# Side-chain swaps in a minibinder against a DUF3253 protein

The target, a DUF3253 domain-containing protein from Rhodospirillales: MTTPDPDADALPDRTDPGPGRPEPARAGTPRPASPRPPSPGVLRDEILRQTAARGPQHSICPSEVARALDPDGWRSLLGPVRAEAAALAREGCIEVLRKGKPVQPEAMRGVLRLRAR

The starting binder, 67 residues long: EYFIYRVREEVRRIRRLKRRNRERAEEEYDDFYDEMERELRRQRNTREYREFQRLMERIAIRIFYLD

Predicted starting complex, target first:
Amino acid sequence: MTTPDPDADALPDRTDPGPGRPEPARAGTPRPASPRPPSPGVLRDEILRQTAARGPQHSICPSEVARALDPDGWRSLLGPVRAEAAALAREGCIEVLRKGKPVQPEAMRGVLRLRAR
Amino acid sequence: EYFIYRVREEVRRIRRLKRRNRERAEEEYDDFYDEMERELRRQRNTREYREFQRLMERIAIRIFYLD
């Protein structure tokens, strides 16, 4: 069993936060009572709200959208947020940035930022 | 796999750079991503490439998305 060092594996202490493993930050608390993920419309609206608030001179990280919608389960929203950001970019509503430059939705990978047009 | 050792070394460098210039650190992360992607594609090993992608996603979450 290979245990990469935490920096390489990006896993923090206990070095294994386990994606999707609930934290007992709220003892005896189930996950948020809403088991359904936010709809595409909710994701879209939050992307547009945050990018508009930040303005076209700055950008946001997709995780800011995810955390605003579900602070405890935001990691599971990263994929859906990325999908809606791609849709919004195809519609011309926002830009997706990689290494400071707009990229087509088909080239989205790595670390991305979102920006109002 | 040998890419794990390269990733560890690069992650330490990126963490230090992030403290001074987050956007530059993001660029260096993606430059490294592109470099490793090119090397892994030459090897034509789809499984190893997917493992690399998953590792890089976990790194991005830990370094860039938690703040």
């Amino acid at each position: 069993m290979t245990t990469p060092d935490p920096d390489a594996d990006a896993l923090p202490d206990r070095t294994d936060p386990g994606p999707g493993r609930p934290e007992p930050a709220r003892a005896g608390t189930p996950r948020p009572a809403s088991p359904r993920p936010p709809s595409p419309g909710v994701l879209r609206d939050e992307i547009l709200r945050q990018t508009a608030a930040r303005g076209p001179q700055h950008s946001i990280c997709p995780s800011e959208v995810a955390r605003a919608l579900d602070p405890d389960g935001w990691r599971s929203l990263l994929g859906p947020v990325r999908a809606e950001a791609a849709a919004l970019a195809r519609e011309g509503c926002i830009e997706v940035l990689r290494k400071g430059k707009p990229v087509q939705p088909e080239a989205m990978r790595g670390v991305l930022r979102l920006r109002a047009r | 796999e040998y890419f794990i050792y390269r990733v560890r070394e690069e992650v330490r460098r990126i963490r230090r750079l992030k403290r001074r210039n987050r956007e530059r650190a993001e660029e260096e992360y993606d430059d490294f991503y592109d470099e490793m992607e090119r090397e892994l594609r030459r090897q034509r090993n789809t499984r190893e490439y997917r493992e690399f992608q998953r590792l890089m996603e976990r790194i991005a979450i830990r370094i860039f998305y938690l703040d």

Binder helix 2 lies along a basic target surface formed by Arg98, Lys99, Arg109 and Arg113, around Gly110 and Val111. Helix 3 and the binder's tail reach a more hydrophobic patch that includes target Cys61, Trp74 and Leu78. All structures and effects on binding are computed estimates, untested by experiment. Each design is made from, and compared with, the best one so far, called the baseline.

## The tail and the face of helix 2

The first design, p.Tyr65Leu/p.Leu66Tyr, replaces a tyrosine resting against target Cys61, Ser63, Trp74 and Leu78, and a leucine touching Trp74. Checked in silico, it looks like a large downgrade. Leu65 keeps Cys61 and Trp74 but loses Ser63 and Leu78, while Tyr66 hydrogen-bonds to target Arg75. The binder shifts, and its Glu26 loses a salt bridge to target Arg113. Leucine may be too small to replace the ring, although neither swap is tested alone.

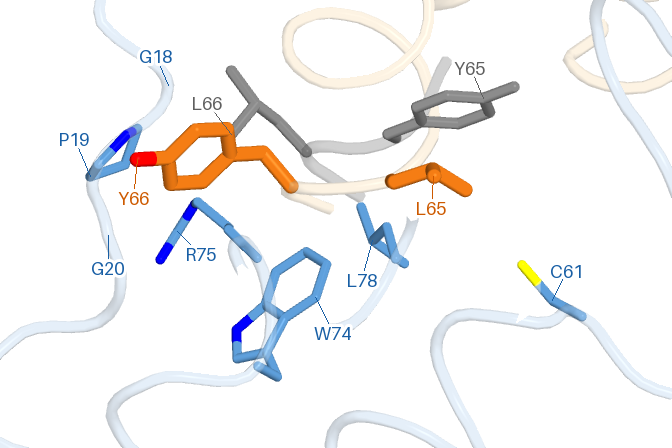
The p.Tyr65Leu/p.Leu66Tyr swaps, with old side chains gray, new ones orange, and target residues, including Cys61, Trp74 and Arg75, blue. Each close-up shows one of several predicted models, with close polar atoms joined by dashes; the text counts only contacts that most of the models share.

In p.Arg12Val/p.Tyr29Ser/p.Tyr65Leu, Tyr65 changes along with Arg12, which pairs with target Asp5, and Tyr29, which covers target Gly110 and Val111. After these swaps, predicted affinity is much lower. The binder cannot be placed reliably, perhaps because aromatic packing is removed from both helices at once.

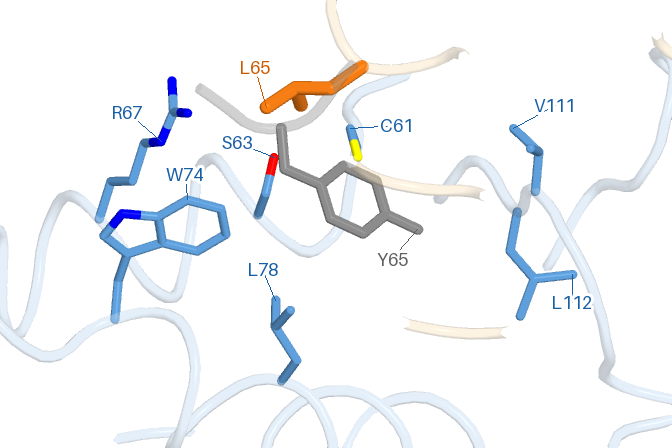
The p.Tyr65Leu swap among target Cys61, Ser63, Trp74 and Leu78.

The design p.Arg22Leu/p.Asp30Ile removes a positive charge near target Arg113. It also replaces an aspartate that nestles against target Arg98, Lys99 and Val111, pairing with Arg98 and hydrogen-bonding to the Val111 backbone. The computed binding verdict is strongly unfavorable, and no dependable complex emerges. Isoleucine's side chain can make neither polar interaction, which may outweigh any relief of repulsion.

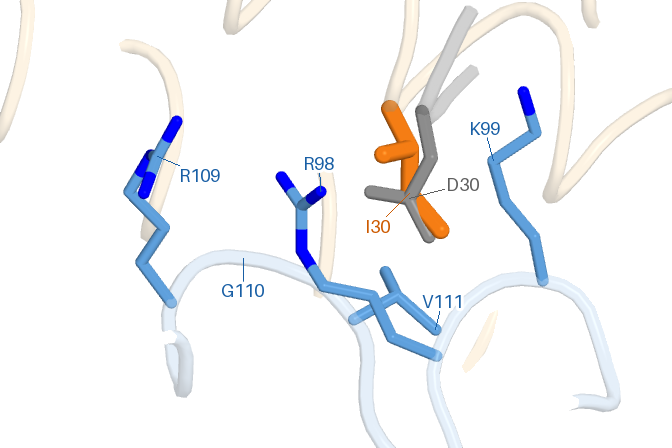
The p.Asp30Ile swap beside target Arg98, Lys99 and Val111.

With p.Tyr33Arg/p.Glu37Arg, the binder gives up a ring lying on target Arg109 and Gly110 and a salt bridge to Arg109. In silico, this looks like a major downgrade, with no trustworthy placement. The added arginines probably repel this basic surface.

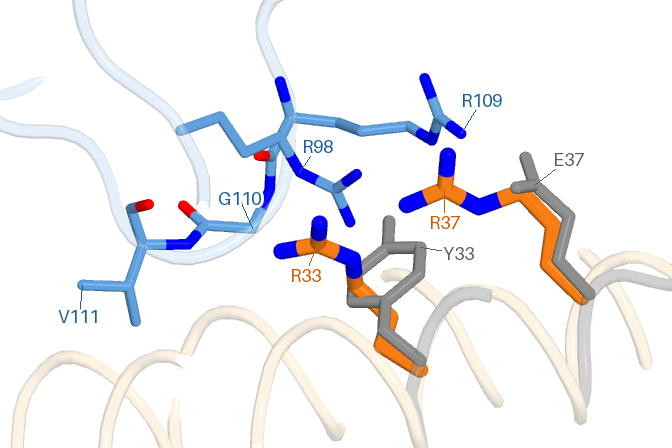
The p.Tyr33Arg/p.Glu37Arg swaps, overlaid on the baseline pose, near target Arg109 and Gly110.

The swaps p.Asp30Glu/p.Arg62Pro lengthen the acid facing target Arg98 and remove an arginine bonded to the backbone of target Leu11. Afterward, modeled affinity is far lower, and the binding geometry is uncertain. Glutamate may overreach its partners, and proline may distort helix 3.

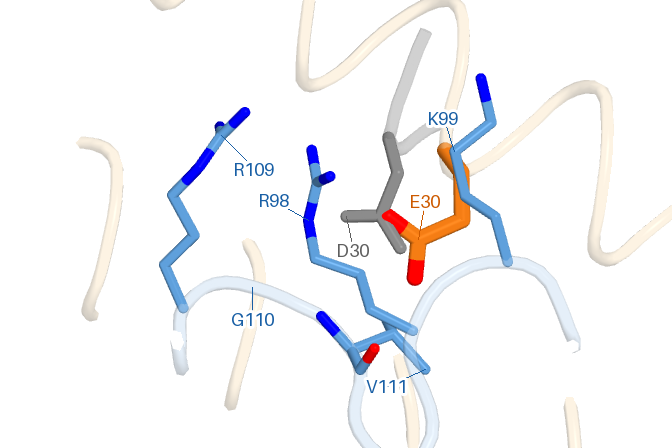
The p.Asp30Glu swap facing target Arg98, Lys99 and Val111.

## Helix 1 and the acidic side chains

The single swap p.Val11Tyr enlarges a helix 1 residue that has no consistent target contact. The predicted verdict on binding is strongly unfavorable. Tyr11 reaches target Leu11, but the binder moves and its Glu27 leaves target Lys99. The new contact may come at the cost of how helix 2 sits.

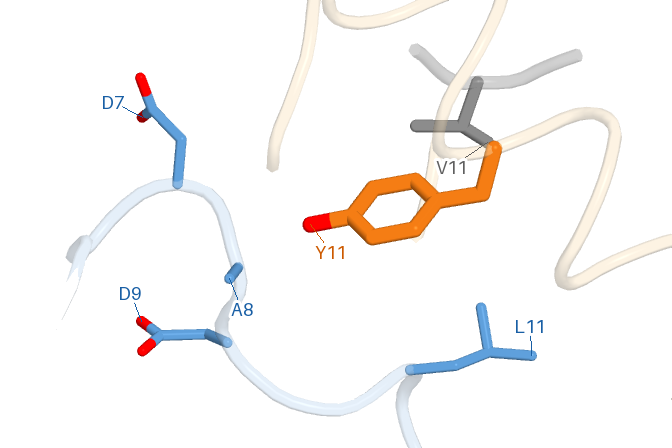
The p.Val11Tyr swap near target Asp7, Ala8, Asp9 and Leu11.

In p.Arg8Leu/p.Asp30Glu/p.Arg62Val, Arg8 has no stable partner, whereas Asp30 pairs with target Arg98 and Arg62 bonds to target Leu11. Checked computationally, the design looks like a steep downgrade and has no well-defined complex. No proline is involved here, so suspicion falls on the longer acid or the loss of Arg62, though neither is isolated.

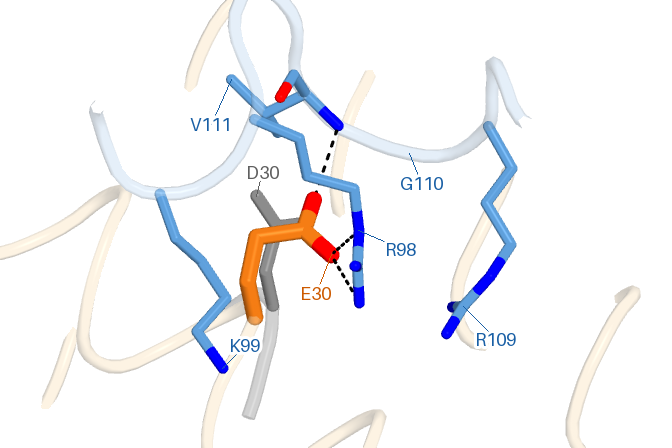
The p.Asp30Glu swap with target Arg98, Lys99 and Arg109 through Val111.

The swap p.Glu26Phe replaces a helix 2 glutamate that leans on target Val111 and pairs with Arg113. After this change alone, expected affinity is much lower, and the binder has no reliable position. Hydrophobic bulk apparently cannot stand in for the charge pair.

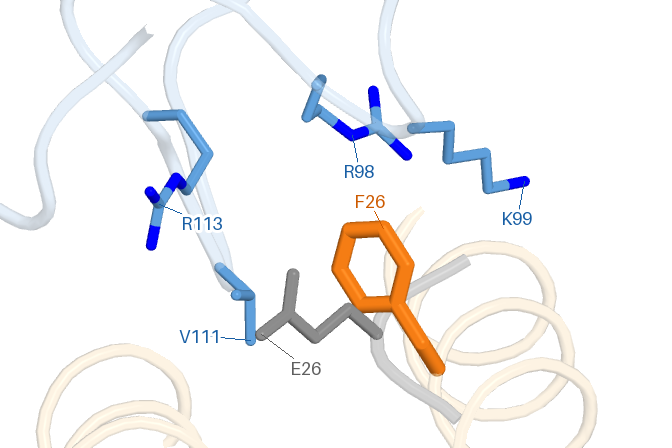
The p.Glu26Phe swap near target Val111 and Arg113.

The design p.Arg8Tyr puts a ring on helix 1, where arginine makes no lasting contact. The computed binding verdict is roughly neutral, and the starting sequence remains the baseline. Tyr8 finds no steady partner either, which probably explains the indifference.

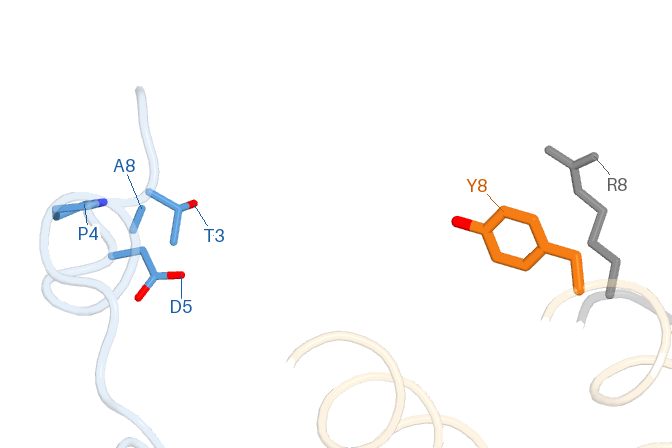
The p.Arg8Tyr swap with target Thr3, Pro4, Asp5 and Ala8.

In p.Asp34Asn, an amide replaces the helix 2 carboxylate that bridges target Arg98, Lys99 and Arg109. In silico, it looks like a severe downgrade, leaving no credible arrangement of the two chains. Since asparagine is nearly the same size as aspartate, the negative charge is probably what matters here.

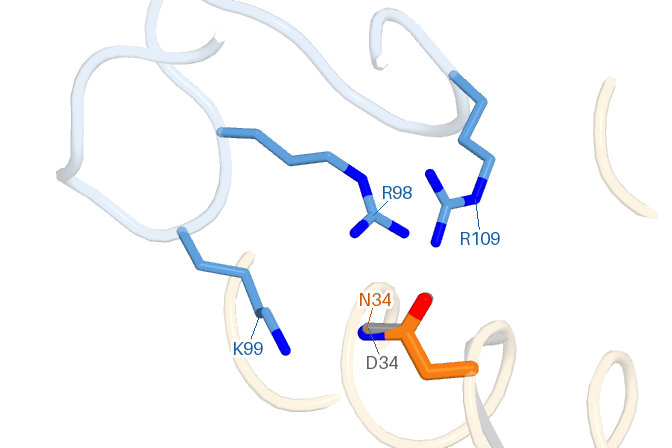
The p.Asp34Asn swap, superimposed on the baseline pose, among target Arg98, Lys99 and Arg109.

The pair p.Val11His/p.Asp31Trp alters the unengaged helix 1 valine and an aspartate paired with target Lys99. After both swaps, predicted affinity is far lower, and new contacts cannot be assigned. The lost salt bridge may be responsible, as may extra bulk at either position.

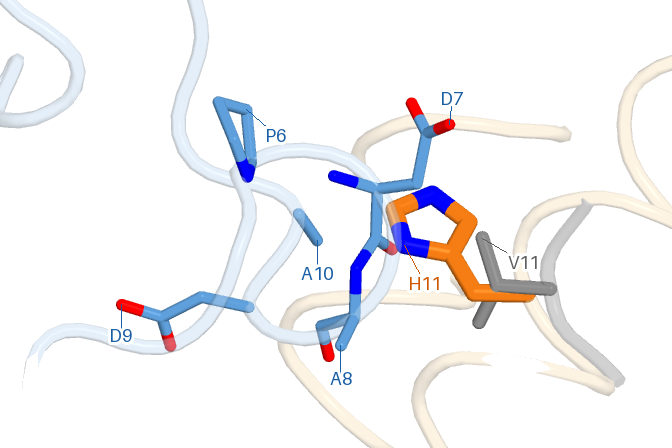
The p.Val11His swap, laid onto the baseline pose, beside target Pro6 through Ala10.

## Around target Val111

The design p.Asp30Asn/p.Ala60Thr neutralizes the aspartate that engages target Arg98 and the Val111 backbone, and enlarges a helix 3 alanine that only grazes Val111. The modeled binding verdict is favorable, and both swaps enter the baseline.

Asn30 gives up the salt bridge but keeps the hydrogen bond to Val111, and its own backbone bonds to Arg98. Thr60 now rests on Val111. The binder shifts, so that Tyr65 gains packing against target Pro62 and Val111 and a hydrogen bond to the Leu112 backbone, while binder Tyr29 leaves target Gly110. Size and hydrogen bonding may matter more than charge at position 30, which would also fit the isoleucine and glutamate designs. Either swap could nevertheless account for the gain.

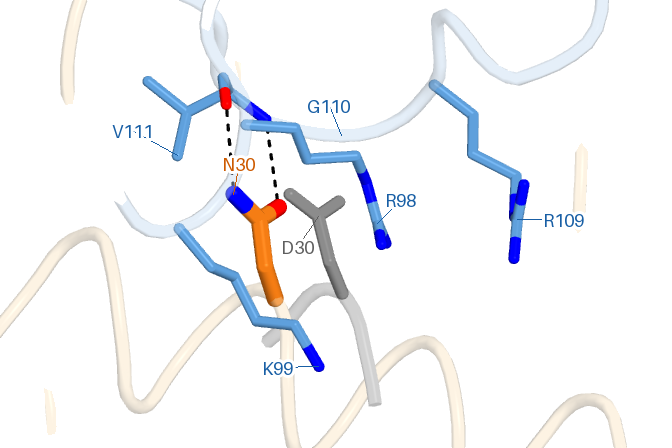
The p.Asp30Asn swap next to target Arg98, Lys99 and Val111.

## The tail at target Trp74 and the edge near Arg113

The swap p.Leu66Ala trims a tail residue that touches target Trp74 and, in this baseline, bonds through its backbone to target Arg67. Checked in silico, it looks like an upgrade and is carried forward. Ala66 keeps both interactions, so the contacts do not explain the gain, though they suggest that leucine's bulk is unnecessary.

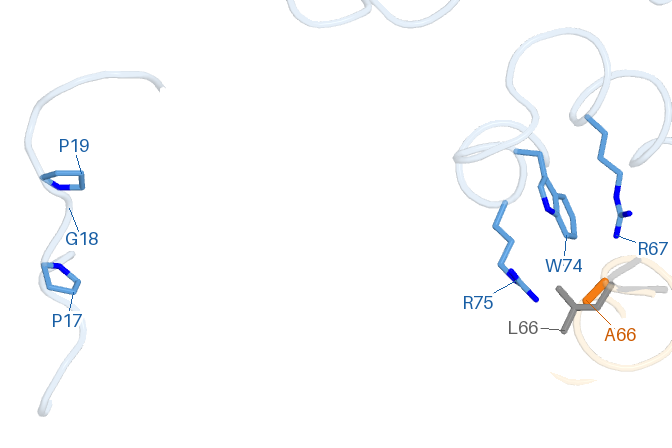
The p.Leu66Ala swap near target Pro19, Arg67 and Trp74.

In p.Arg22Lys/p.Tyr49Leu/p.Asp67Pro, the outgoing arginine sits near target Arg113, the tyrosine has no steady partner, and the terminal aspartate bonds through its backbone to target Arg67. After these swaps, predicted affinity is higher, and all three join the baseline.

Pro67 lies against target Trp74, Lys22 still faces a like charge, and Leu49 remains unengaged. Binder residues 66 and 67 lose their backbone bonds to target Arg67. Elsewhere, binder Asn30 gains packing on target Val111, and binder Glu57 and Tyr65 hydrogen-bond to the target's Gly110 backbone. Proline rings often sit well on aromatic faces, which offers a plausible reason, but the individual contributions are unresolved.

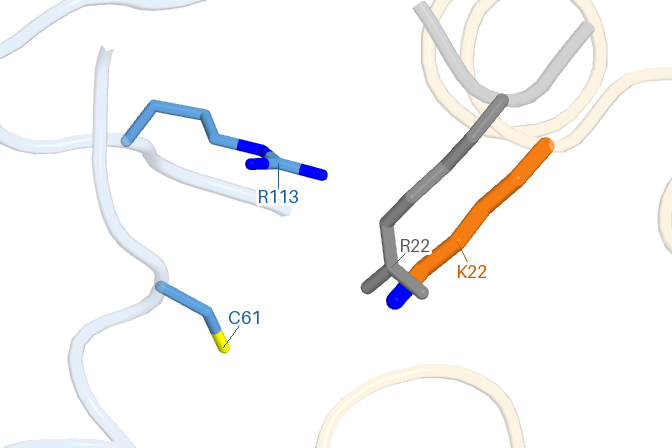
The p.Arg22Lys swap with target Cys61 and Arg113.

## Along the target's basic surface

The design p.Asn30Tyr/p.Glu37Gln/p.Thr60Met changes the asparagine bonded to target Val111, the glutamate paired with target Arg109, and the threonine now touching target Gly110 and Val111. The computed verdict on binding is strongly unfavorable, with no convincing complex. Larger residues at 30 and 60 may crowd the target loop, while glutamine cannot form the salt bridge.

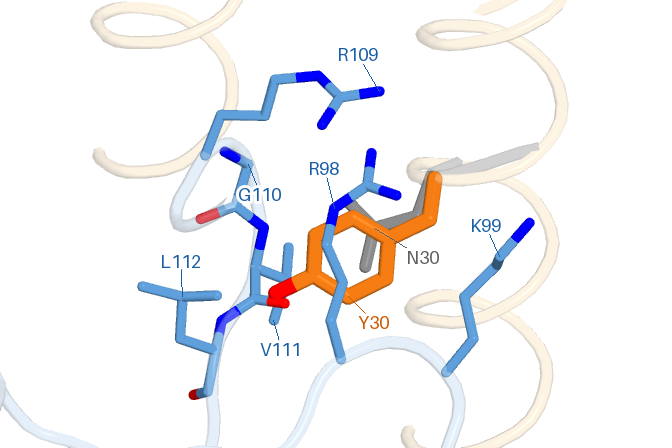
The p.Asn30Tyr swap, overlaid on the baseline pose, near target Arg98, Lys99 and Val111.

With p.Glu26Tyr/p.Asn30Tyr/p.Glu37Met, the same asparagine changes together with the glutamates that pair with target Arg113 and Arg109. In silico, this looks like a large downgrade, and the binder's position is unresolved. Lost charge complementarity and crowding at position 30 are both plausible causes.

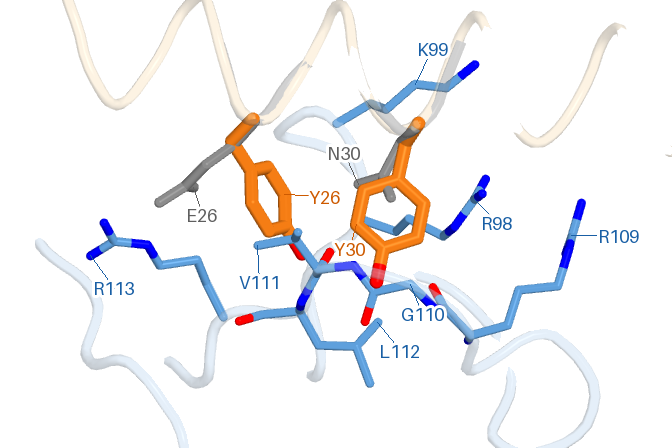
The p.Glu26Tyr/p.Asn30Tyr swaps, superimposed on the baseline pose, beside target Arg98, Val111 and Arg113.

## The complete interface

The best design carries p.Arg22Lys/p.Asp30Asn/p.Tyr49Leu/p.Ala60Thr/p.Leu66Ala/p.Asp67Pro. It is predicted to bind far better than the starting binder, and its interface is modeled with confidence.

Its sequence: EYFIYRVREEVRRIRRLKRRNKERAEEEYNDFYDEMERELRRQRNTRELREFQRLMERITIRIFYAP

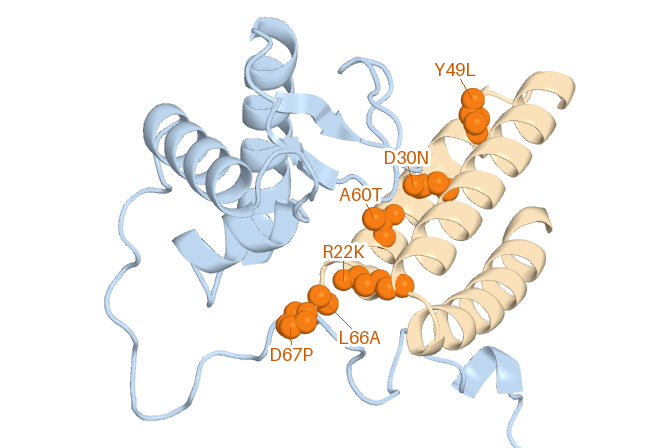
The final complex, with the target pale blue, the binder pale orange, and side chains that differ from the start as orange spheres.

The predictions favor an acidic face on binder helix 2. The clearest evidence supports Asp34, amid target Arg98, Lys99 and Arg109, and Glu26, opposite target Arg113. Binder Asp31 and Glu37 add salt bridges, although they are changed only in combination. Around target Val111, the favored pairing is a compact hydrogen-bonding asparagine at binder position 30 with threonine at 60, alongside the retained rings of Tyr29, Tyr33 and Phe64. Binder Tyr65 spans the target's Trp74 patch and its Gly110–Leu112 loop, and the preferred tail follows it with small nonpolar residues, Ala66 and Pro67.

The predictions disfavor designs that remove the charge at binder position 26 or 34, put arginines at 33 and 37, place a longer or hydrophobic side chain at 30, or reduce Tyr65 to leucine, though all but the charge removals are seen only in combined swaps. They also argue against a bulky ring at position 11, even when it makes a new contact.